Client: My target is a DUF3859 domain-containing protein from Maritimibacter, possibly just one domain of it, and my design is a 66-residue minibinder.

Target: MLTRLAQTIARPVLTGGAFALLASVAVAQEGLTVRDPMVFIEAGIFCPREASGREEAPGTERGYIDLIDGELYADFHTNVVPGEIGLGFGIRFQLQEGLGARNVEIVTTHPPFGSPPVTVERYATTAYDDSPNASLFTFDYPYEVALGEWTIAVELDGEVVLSQTFTIIPPEDSIIHADMCDGPALMS

Starting binder: NSEEIIEELRKKLEKAVEEENQEEFQKVLEEYKYLKKNGLSEEELKKLRKKLAKILFEKPFLQALQ

A model of the two together, with the target as the first chain:
Amino acid sequence: MLTRLAQTIARPVLTGGAFALLASVAVAQEGLTVRDPMVFIEAGIFCPREASGREEAPGTERGYIDLIDGELYADFHTNVVPGEIGLGFGIRFQLQEGLGARNVEIVTTHPPFGSPPVTVERYATTAYDDSPNASLFTFDYPYEVALGEWTIAVELDGEVVLSQTFTIIPPEDSIIHADMCDGPALMS
Amino acid sequence: NSEEIIEELRKKLEKAVEEENQEEFQKVLEEYKYLKKNGLSEEELKKLRKKLAKILFEKPFLQALQ
């Protein structure tokens, strides 16, 4: 399989969002809530991937999101993330079958960083009923590594339909490290 | 010797992940942190991390702080 799938050039590099946790259909022990019509696929840590492009995203601290070709899969299945440059974390999601494509907003809430400080970041993307999409935050700059609780949420028509909490910890407290991405072959 | 220490920790992690045993995963994490701080050279630590990565990519594991 080619690393560049014909399905799309799409992976946002997620930088931020507003806190909008809605206690909905499910309360997960792992910091997940999800309700109709959202389908949760996975959450985890994503090893670095080369961006194929960018889109403007004025609701983010950087002002843009990166796009990545091909289908993304979490490399580590955990919501406890070492704060290391090069690692990303996030969610894969889609809509229930039969709904077609819908515009959604990704809302990331995090401890303050940037100048002026930002705690909530937003950007638009699309949710599909026939394929997953991914929304990630990637640590590219040291000032972005805010230890503590983060939330990545999906809003559909102004309502939170998926929310996943992540905990960013000091790298010395983690068994997962960015240099683990250098060794393994690409894995599904 | 360091090879035996590395292989023993790798086996413990693999078992903890396969059994979804949070308590054993925490013990492995503490042992790893100890070895990182006091027990292994940089080269040995790199070898250990490579072996642990293989388990963590191939198998689901318990989330440590959930």
């Amino acid at each position: 399989m080619l690393t560049r799938l014909a399905q799309t050039i799409a992976r946002p590099v997620l930088t931020g969002g507003a806190f909008a946790l809605l206690a909905s259909v499910a309360v997960a022990q792992e910091g997940l809530t999800v309700r109709d019509p959202m389908v949760f696929i996975e959450a985890g840590i994503f090893c670095p991937r080369e961006a194929s492009g960018r889109e403007e995203a004025p609701g983010t601290e950087r002002g843009y999101i990166d796009l990545i070709d091909g289908e993304l899969y979490a490399d580590f299945h955990t919501n406890v993330v070492p704060g290391e440059i090069g690692l990303g974390f996030g969610i894969r999601f889609q809509l229930q079958e039969g709904l077609g494509a819908r515009n959604v907003e990704i809302v990331t809430t995090h401890p303050p960083f940037g100048s002026p400080p930002v705690t909530v970041e937003r950007y638009a993307t699309t949710a599909y009923d026939d394929s997953p999409n991914a929304s990630l935050f990637t640590f590219d700059y040291p000032y972005e590594v805010a230890l503590g609780e983060w939330t990545i949420a999906v809003e559909l028509d102004g309502e939170v339909v998926l929310s996943q909490t992540f905990t960013i910890i000091p790298p010395e407290d983690s068994i997962i490290h960015a240099d683990m991405c250098d060794g393994p072959a690409l894995m599904s | 010797n360091s090879e035996e220490i590395i292989e023993e920790l790798r086996k413990k992690l693999e078992k903890a992940v396969e059994e979804e045993n949070q308590e054993e995963f925490q013990k492995v994490l503490e042992e790893y942190k100890y070895l990182k701080k006091n027990g292994l050279s940089e080269e040995e630590l790199k070898k250990l991390r490579k072996k642990l990565a293989k388990i963590l990519f191939e198998k689901p594991f318990l989330q440590a702080l959930q």

Where does it sit?

Consultant: Its helices lie against the target's Glu172 to Met180 stretch and the loop around Phe76. Every structure and outcome here is predicted, not measured. Mutated residues are always the binder's, and the partners they touch are the target's.

Client: What about Gln63 to Phe and Leu65 to Pro? Both are in the binder's tail, where Gln63 rests on Thr78 and Leu65 grazes Val80.

Consultant: Predicted affinity is essentially unchanged, so the starting design remains the incumbent, the best so far. Phe63 only brushes Thr78, Asn79 and Val80, while Pro65 meets Thr167, perhaps an even trade.

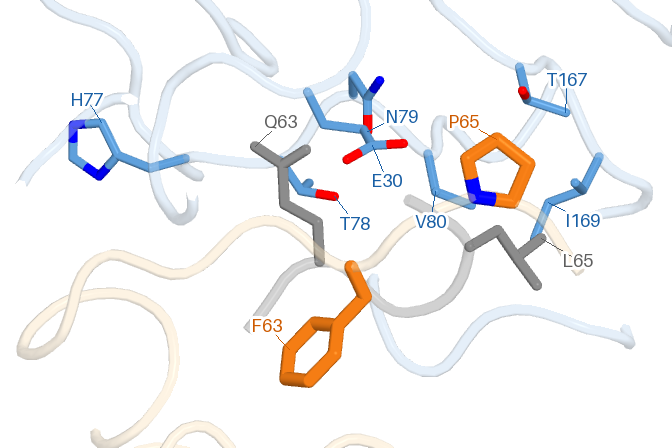
Gln63 to Phe and Leu65 to Pro near target Thr78, Val80 and Thr167, with old side chains gray, new ones orange and target residues blue. Dashes in these pictures mark polar contacts in a single prediction; the text follows the consensus of the predictions, so the two can differ.

Client: And Tyr32 to Asn, Leu52 to Glu and Leu65 to Met? Tyr32 and Leu52 flank Ile175, Tyr32 hydrogen-bonds to His177, and Leu65 skims Val80.

Consultant: This is a much poorer predicted binder, with no reliable placement. Polar side chains probably suit the greasy Ile175 badly.

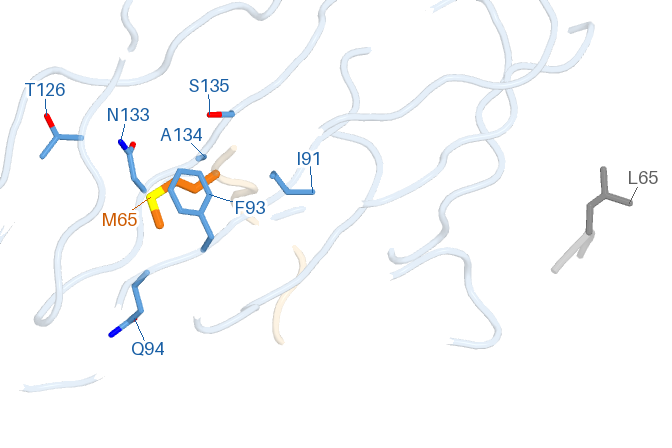
Leu65 to Met, overlaid on the earlier pose, near target Phe93 and Ala134.

Client: Take Tyr32 to Glu, Arg49 to Leu and Phe57 to Tyr. Tyr32 touches Ile175 and His177, Arg49 salt-bridges Asp179, and Phe57 contacts Asp75, Phe76 and Met187.

Consultant: Predicted affinity decreases sharply, and the pose is uncertain. Removing a positive charge and adding a negative one may be costly beside this acidic stretch.

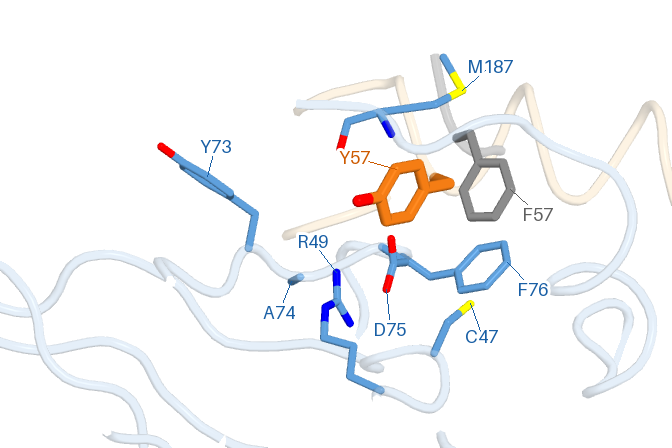
Phe57 to Tyr, overlaid on the earlier pose, near target Asp75, Phe76 and Met187.

Client: What of Leu13 to Gln and Leu56 to Phe? Leu13, in the first helix, reaches Ile175; Leu56, in the third, meets Phe76 and Met180.

Consultant: The pair is computed to be unfavorable, and no dependable pose emerges. Glutamine may weaken the nonpolar patch, or phenylalanine may crowd it.

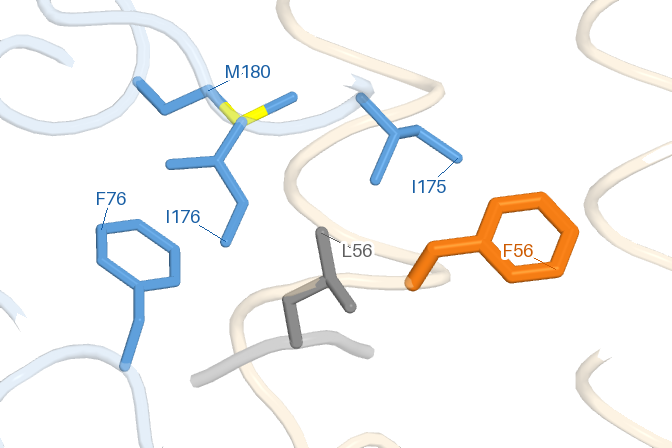
Leu56 to Phe, overlaid on the earlier pose, near target Phe76 and Met180.

Client: Suppose we make Leu29 to Gly and Leu65 to Phe. Leu29, in the second helix, covers Ser174 and Ile175; Leu65 is lightly against Val80.

Consultant: By the model, it is less likely to bind, and its position is unresolved. Glycine removes packing and may loosen the helix.

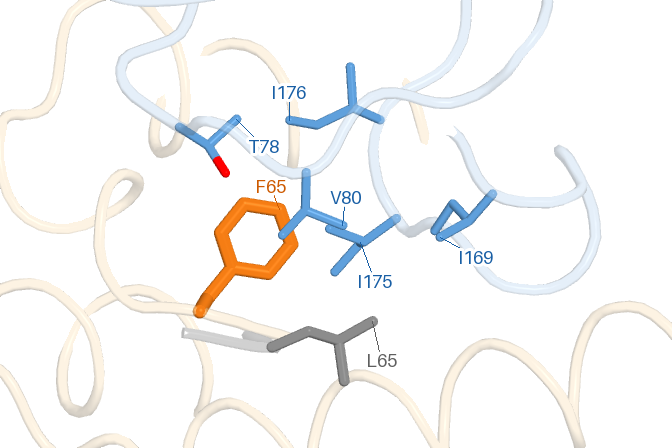
Leu65 to Phe, overlaid on the earlier pose, near target Thr78 and Val80.

Client: How about Tyr32 to Phe, Leu56 to Gly and Gln63 to Gly? The originals touch Ile175 and His177, Phe76 and Met180, and Thr78, respectively.

Consultant: That is computed to be strongly unfavorable, with no trustworthy pose. Phenylalanine lacks the hydroxyl for hydrogen bonding, but the glycines' lost packing could matter as much.

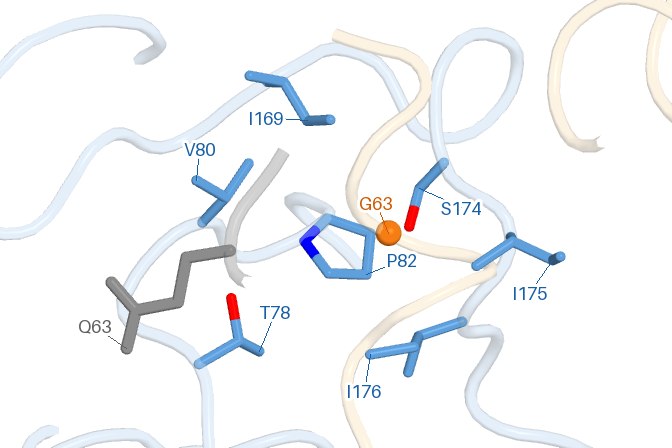
Gln63 to Gly, overlaid on the earlier pose, near target Thr78 and Val80.

Client: Consider Leu29 to His, Lys33 to Phe and Leu56 to Met. Leu29 lies on Ile175, Lys33 salt-bridges Asp173, and Leu56 sits against Phe76 and Met180.

Consultant: Predicted affinity decreases, and the model cannot place the binder firmly. Phenylalanine cannot pair with aspartate, which is one possible cause.

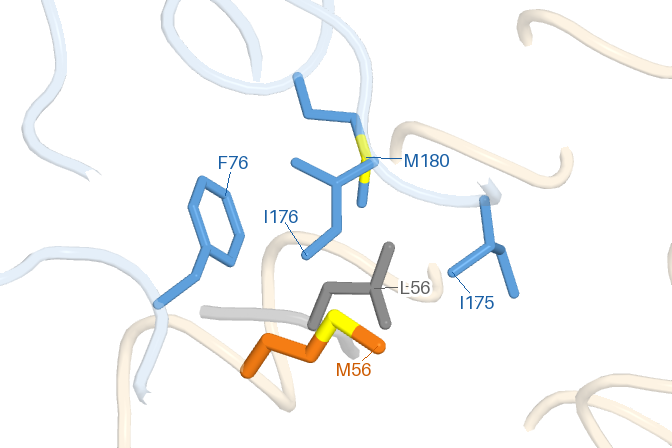
Leu56 to Met near target Phe76, Ile175 and Met180.

Client: And Leu13 to Phe, Lys33 to Arg and Leu52 to Lys? Both leucines touch Ile175, and Lys33 pairs with Asp173.

Consultant: By the model, binding becomes far less likely, with no settled pose. Arginine keeps the charge, so I suspect the altered nonpolar patch, though nothing isolates it.

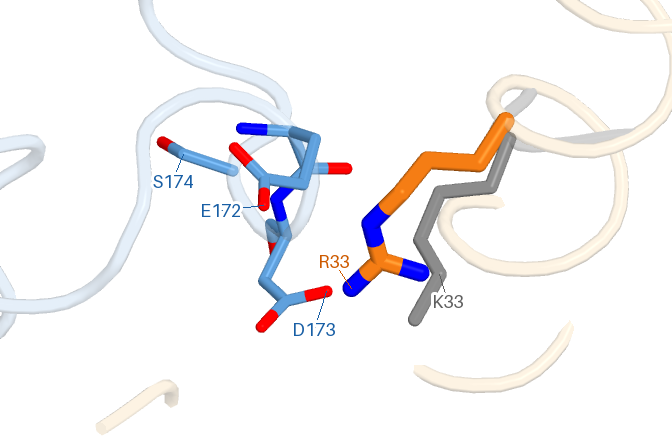
Lys33 to Arg, overlaid on the earlier pose, near target Glu172 and Asp173.

Client: What about Leu13 to Glu, Phe25 to Tyr and Phe61 to Ile? Leu13 and Phe25 contact Ile175, while Phe61 grazes His177's distant namesake in the other loop, His77.

Consultant: The result is a far poorer predicted binder, without a credible placement. Burying a carboxylate and a hydroxyl near Ile175 would plausibly be expensive.

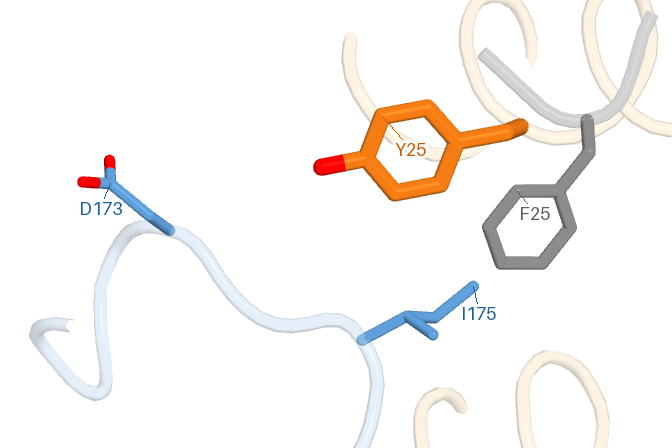
Phe25 to Tyr, overlaid on the earlier pose, near target Asp173 and Ile175.

Client: Take Tyr32 to Trp, Lys36 to Asn and Gln66 to Asn. Tyr32 meets Ile175 and His177, Lys36 hydrogen-bonds to Glu172's backbone, and Gln66 brushes Asn79 and Val80.

Consultant: Predicted affinity decreases steeply, leaving the pose in doubt. Tryptophan may be too bulky, and asparagine at 36 too short.

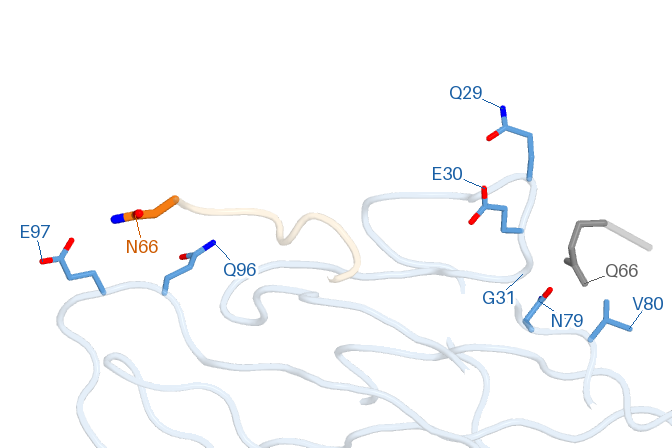
Gln66 to Asn, overlaid on the earlier pose, near target Asn79 and Val80.

Client: How do Leu13 to Lys and Leu52 to Pro fare? Both leucines rest against Ile175.

Consultant: They are computed to be highly unfavorable, and no clear pose forms. Lysine brings charge into a nonpolar patch, and proline probably disrupts the third helix.

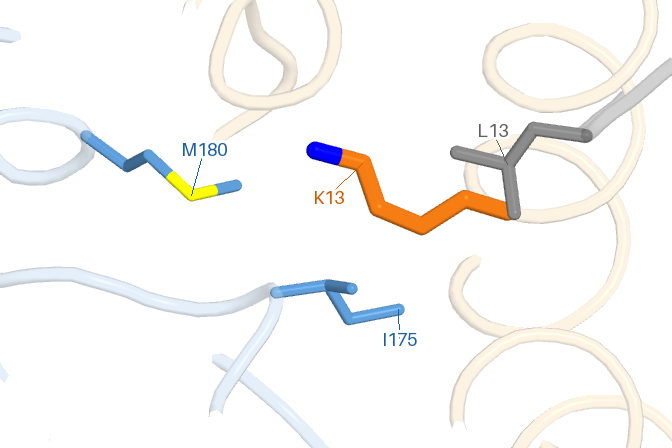
Leu13 to Lys near target Ile175 and Met180.

Client: And Lys33 to Ser, Lys36 to Pro and Arg49 to Ile? These currently engage Asp173, Glu172 and Asp179, respectively.

Consultant: This design is much less likely to bind, by the model, and cannot be placed reliably. It strips positive charge facing an acidic surface, and proline may distort the second helix.

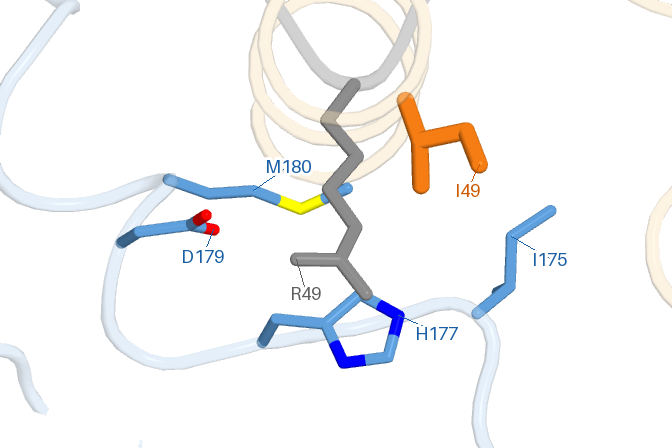
Arg49 to Ile, overlaid on the earlier pose, near target His177, Asp179 and Met180.

Client: What of Lys36 to Arg, Phe57 to Arg and Leu62 to Phe? Lys36 bonds to Glu172's backbone, Phe57 lies on Asp75, Phe76 and Met187, and Leu62 has no lasting partner.

Consultant: Predicted affinity increases greatly, making this the incumbent. The pose shifts. Arg36 keeps the backbone bond and also leans on Glu172. Arg57 stays against Phe76, salt-bridges Asp75 and hydrogen-bonds to Met180's backbone. Phe62 settles against Gln29, His77, Thr78 and Asn79, and binder Ala64 reaches Glu30. The ring may anchor a loose tail, but the mutations share the credit.

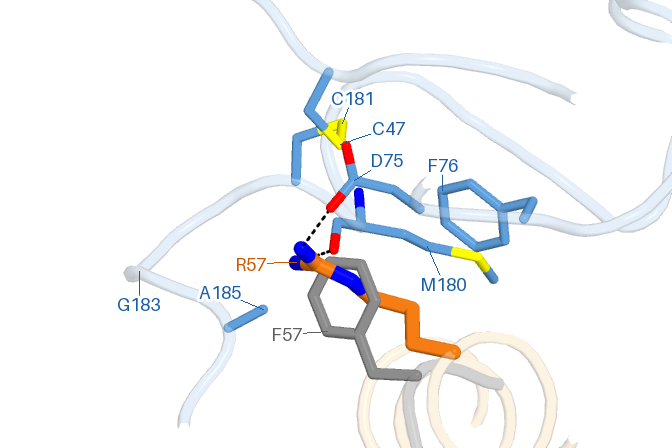
Phe57 to Arg near target Asp75, Phe76 and Met180.

Client: From there, what about Phe25 to Leu and Ala64 to Ile? Phe25 touches Ile175, and Ala64 touches Glu30.

Consultant: It is a poorer predicted binder than the incumbent. Neither new side chain holds a contact, and binder Phe62 loses Asn79, although Phe61 gains Thr78. Branched, nonpolar isoleucine may sit awkwardly beside Glu30.

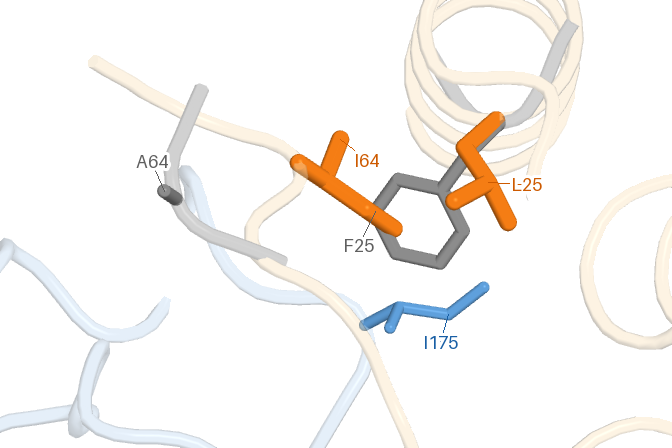
Ala64 to Ile and Phe25 to Leu, with the old binder overlaid on the new pose and target Ile175 drawn.

Client: Consider Arg57 to Ala and Ala64 to Lys. Arg57 engages Asp75, Phe76 and Met180; Ala64 meets Glu30.

Consultant: This is a better predicted binder and becomes the incumbent, retaining Arg36 and Phe62. The pose moves again. Ala57 touches Phe76 and bonds through its backbone to His77, while binder Leu56 and Phe61 form backbone-to-backbone hydrogen bonds with His77. Lys64 lies against Glu30, a suitably acidic neighbor. Binder Phe25 and Leu29 leave Ile175, and Tyr32 loses its bond to His177. The smaller residue at 57 may let the backbones approach, so the Asp75 salt bridge appears dispensable.

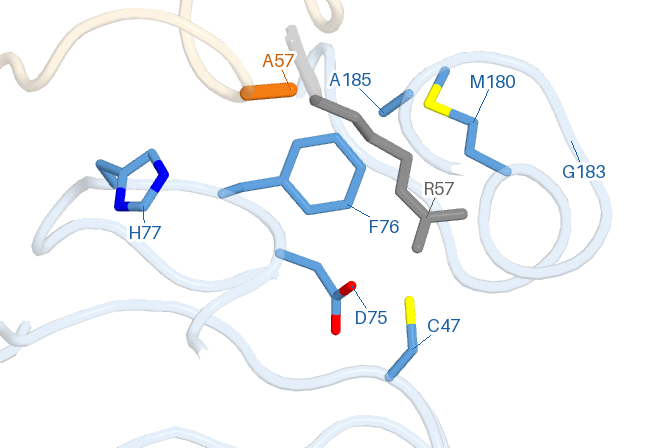
Arg57 to Ala near target Asp75, Phe76 and His77.

Client: And Leu52 to Met, Pro60 to Ser and Phe62 to Tyr? Leu52 contacts Ile175, Pro60 skims His77, and Phe62 nestles among Gln29, Ala43, His77, Thr78 and Asn79.

Consultant: Predicted affinity decreases substantially. Yet Met52 and Ser60 keep the same partners, and Tyr62 keeps most, now hydrogen-bonding to Ala43's backbone. The contacts don't explain the drop; losing proline's rigidity is one possibility.

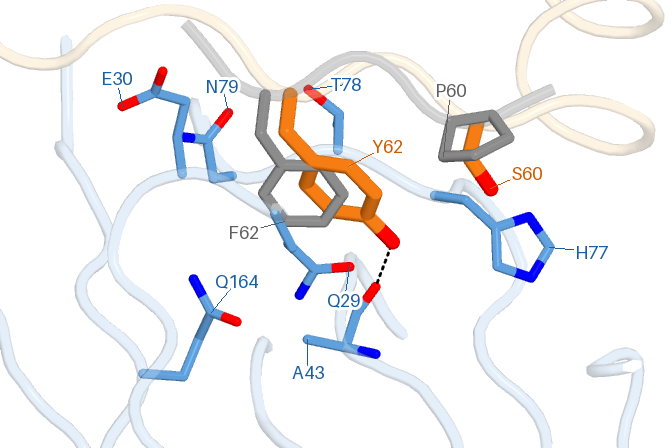
Phe62 to Tyr and Pro60 to Ser near target Gln29, Ala43 and His77.

Client: Take Ala57 to Gly and Lys64 to Phe. Ala57 engages Phe76 and His77, and Lys64 lies on Glu30.

Consultant: The pair is computed to be very unfavorable. Phe64 spreads over Gln29, Glu30 and Asn79, but Gly57 only grazes its neighbors. As the pose shifts, binder Leu56 and Phe61 lose their backbone bonds to His77, while Leu29 regains Ile175 and Tyr32 regains His177. Glycine's flexibility may undo the backbone pairing, which seems worth more than the recovered contacts.

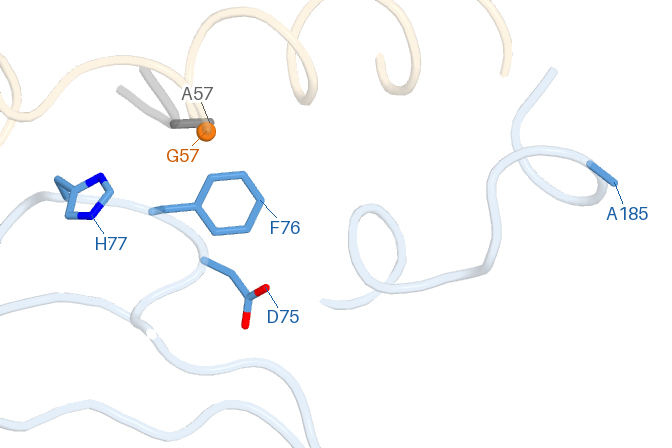
Ala57 to Gly near target Asp75, Phe76 and His77.

Client: What about Tyr32 to Leu, Leu52 to Lys and Leu56 to Phe? Tyr32 and Leu52 hold Ile175; Leu56 touches Thr78 and pairs with His77's backbone.

Consultant: By the model, it is far less likely to bind, and no convincing pose remains. A charge beside Ile175 or extra bulk at 56 could be responsible.

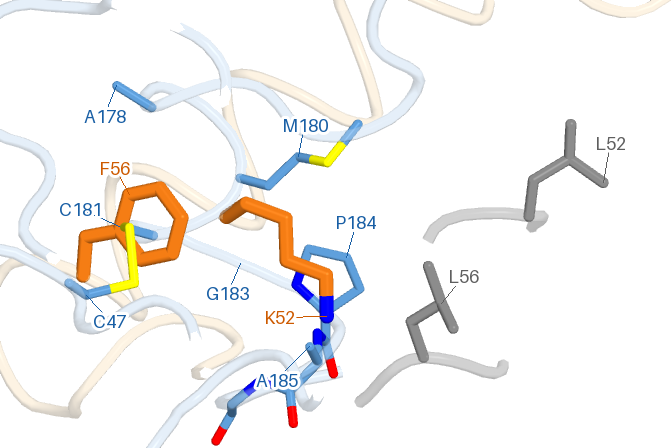
Leu56 to Phe and Leu52 to Lys, overlaid on the earlier pose, near target Ala178 and Met180.

Client: Which design comes out best overall?

Consultant: The one carrying Lys36 to Arg, Phe57 to Ala, Leu62 to Phe and Ala64 to Lys. It is a far better predicted binder than the start, with a confidently modelled interface.

Final binder: NSEEIIEELRKKLEKAVEEENQEEFQKVLEEYKYLRKNGLSEEELKKLRKKLAKILAEKPFFQKLQ

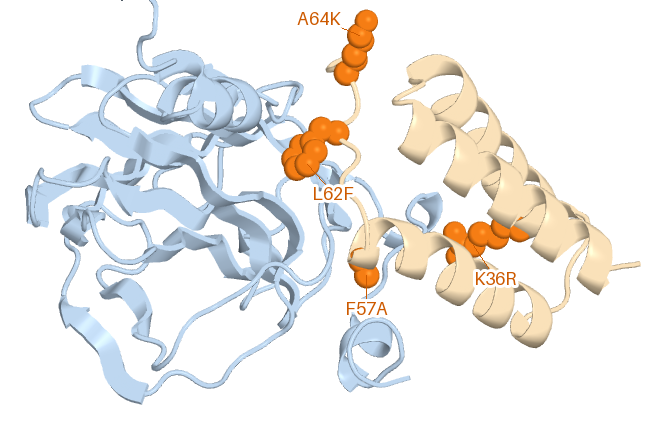
The final complex, with the target pale blue, the binder pale orange and side chains that differ from the start as orange spheres.

Client: So what does this target want?

Consultant: The predictions favor two anchoring regions. In one, binder Tyr32 and Leu52 cover target Ile175, Arg49 and Ala53 meet Met180, and positive Lys33 and Arg36 face Asp173 and Glu172. In the other, binder Leu56, a small Ala57 and Phe61 hydrogen-bond through their backbones to target His77, aromatic Phe62 sits among Gln29, Ala43 and Asn79, and Lys64 faces Glu30.

They disfavor charged or polar replacements around Ile175, loss of the positive residues, and glycine or proline in the contacting helices. Every design mutates several positions, so these preferences are inferences from combinations.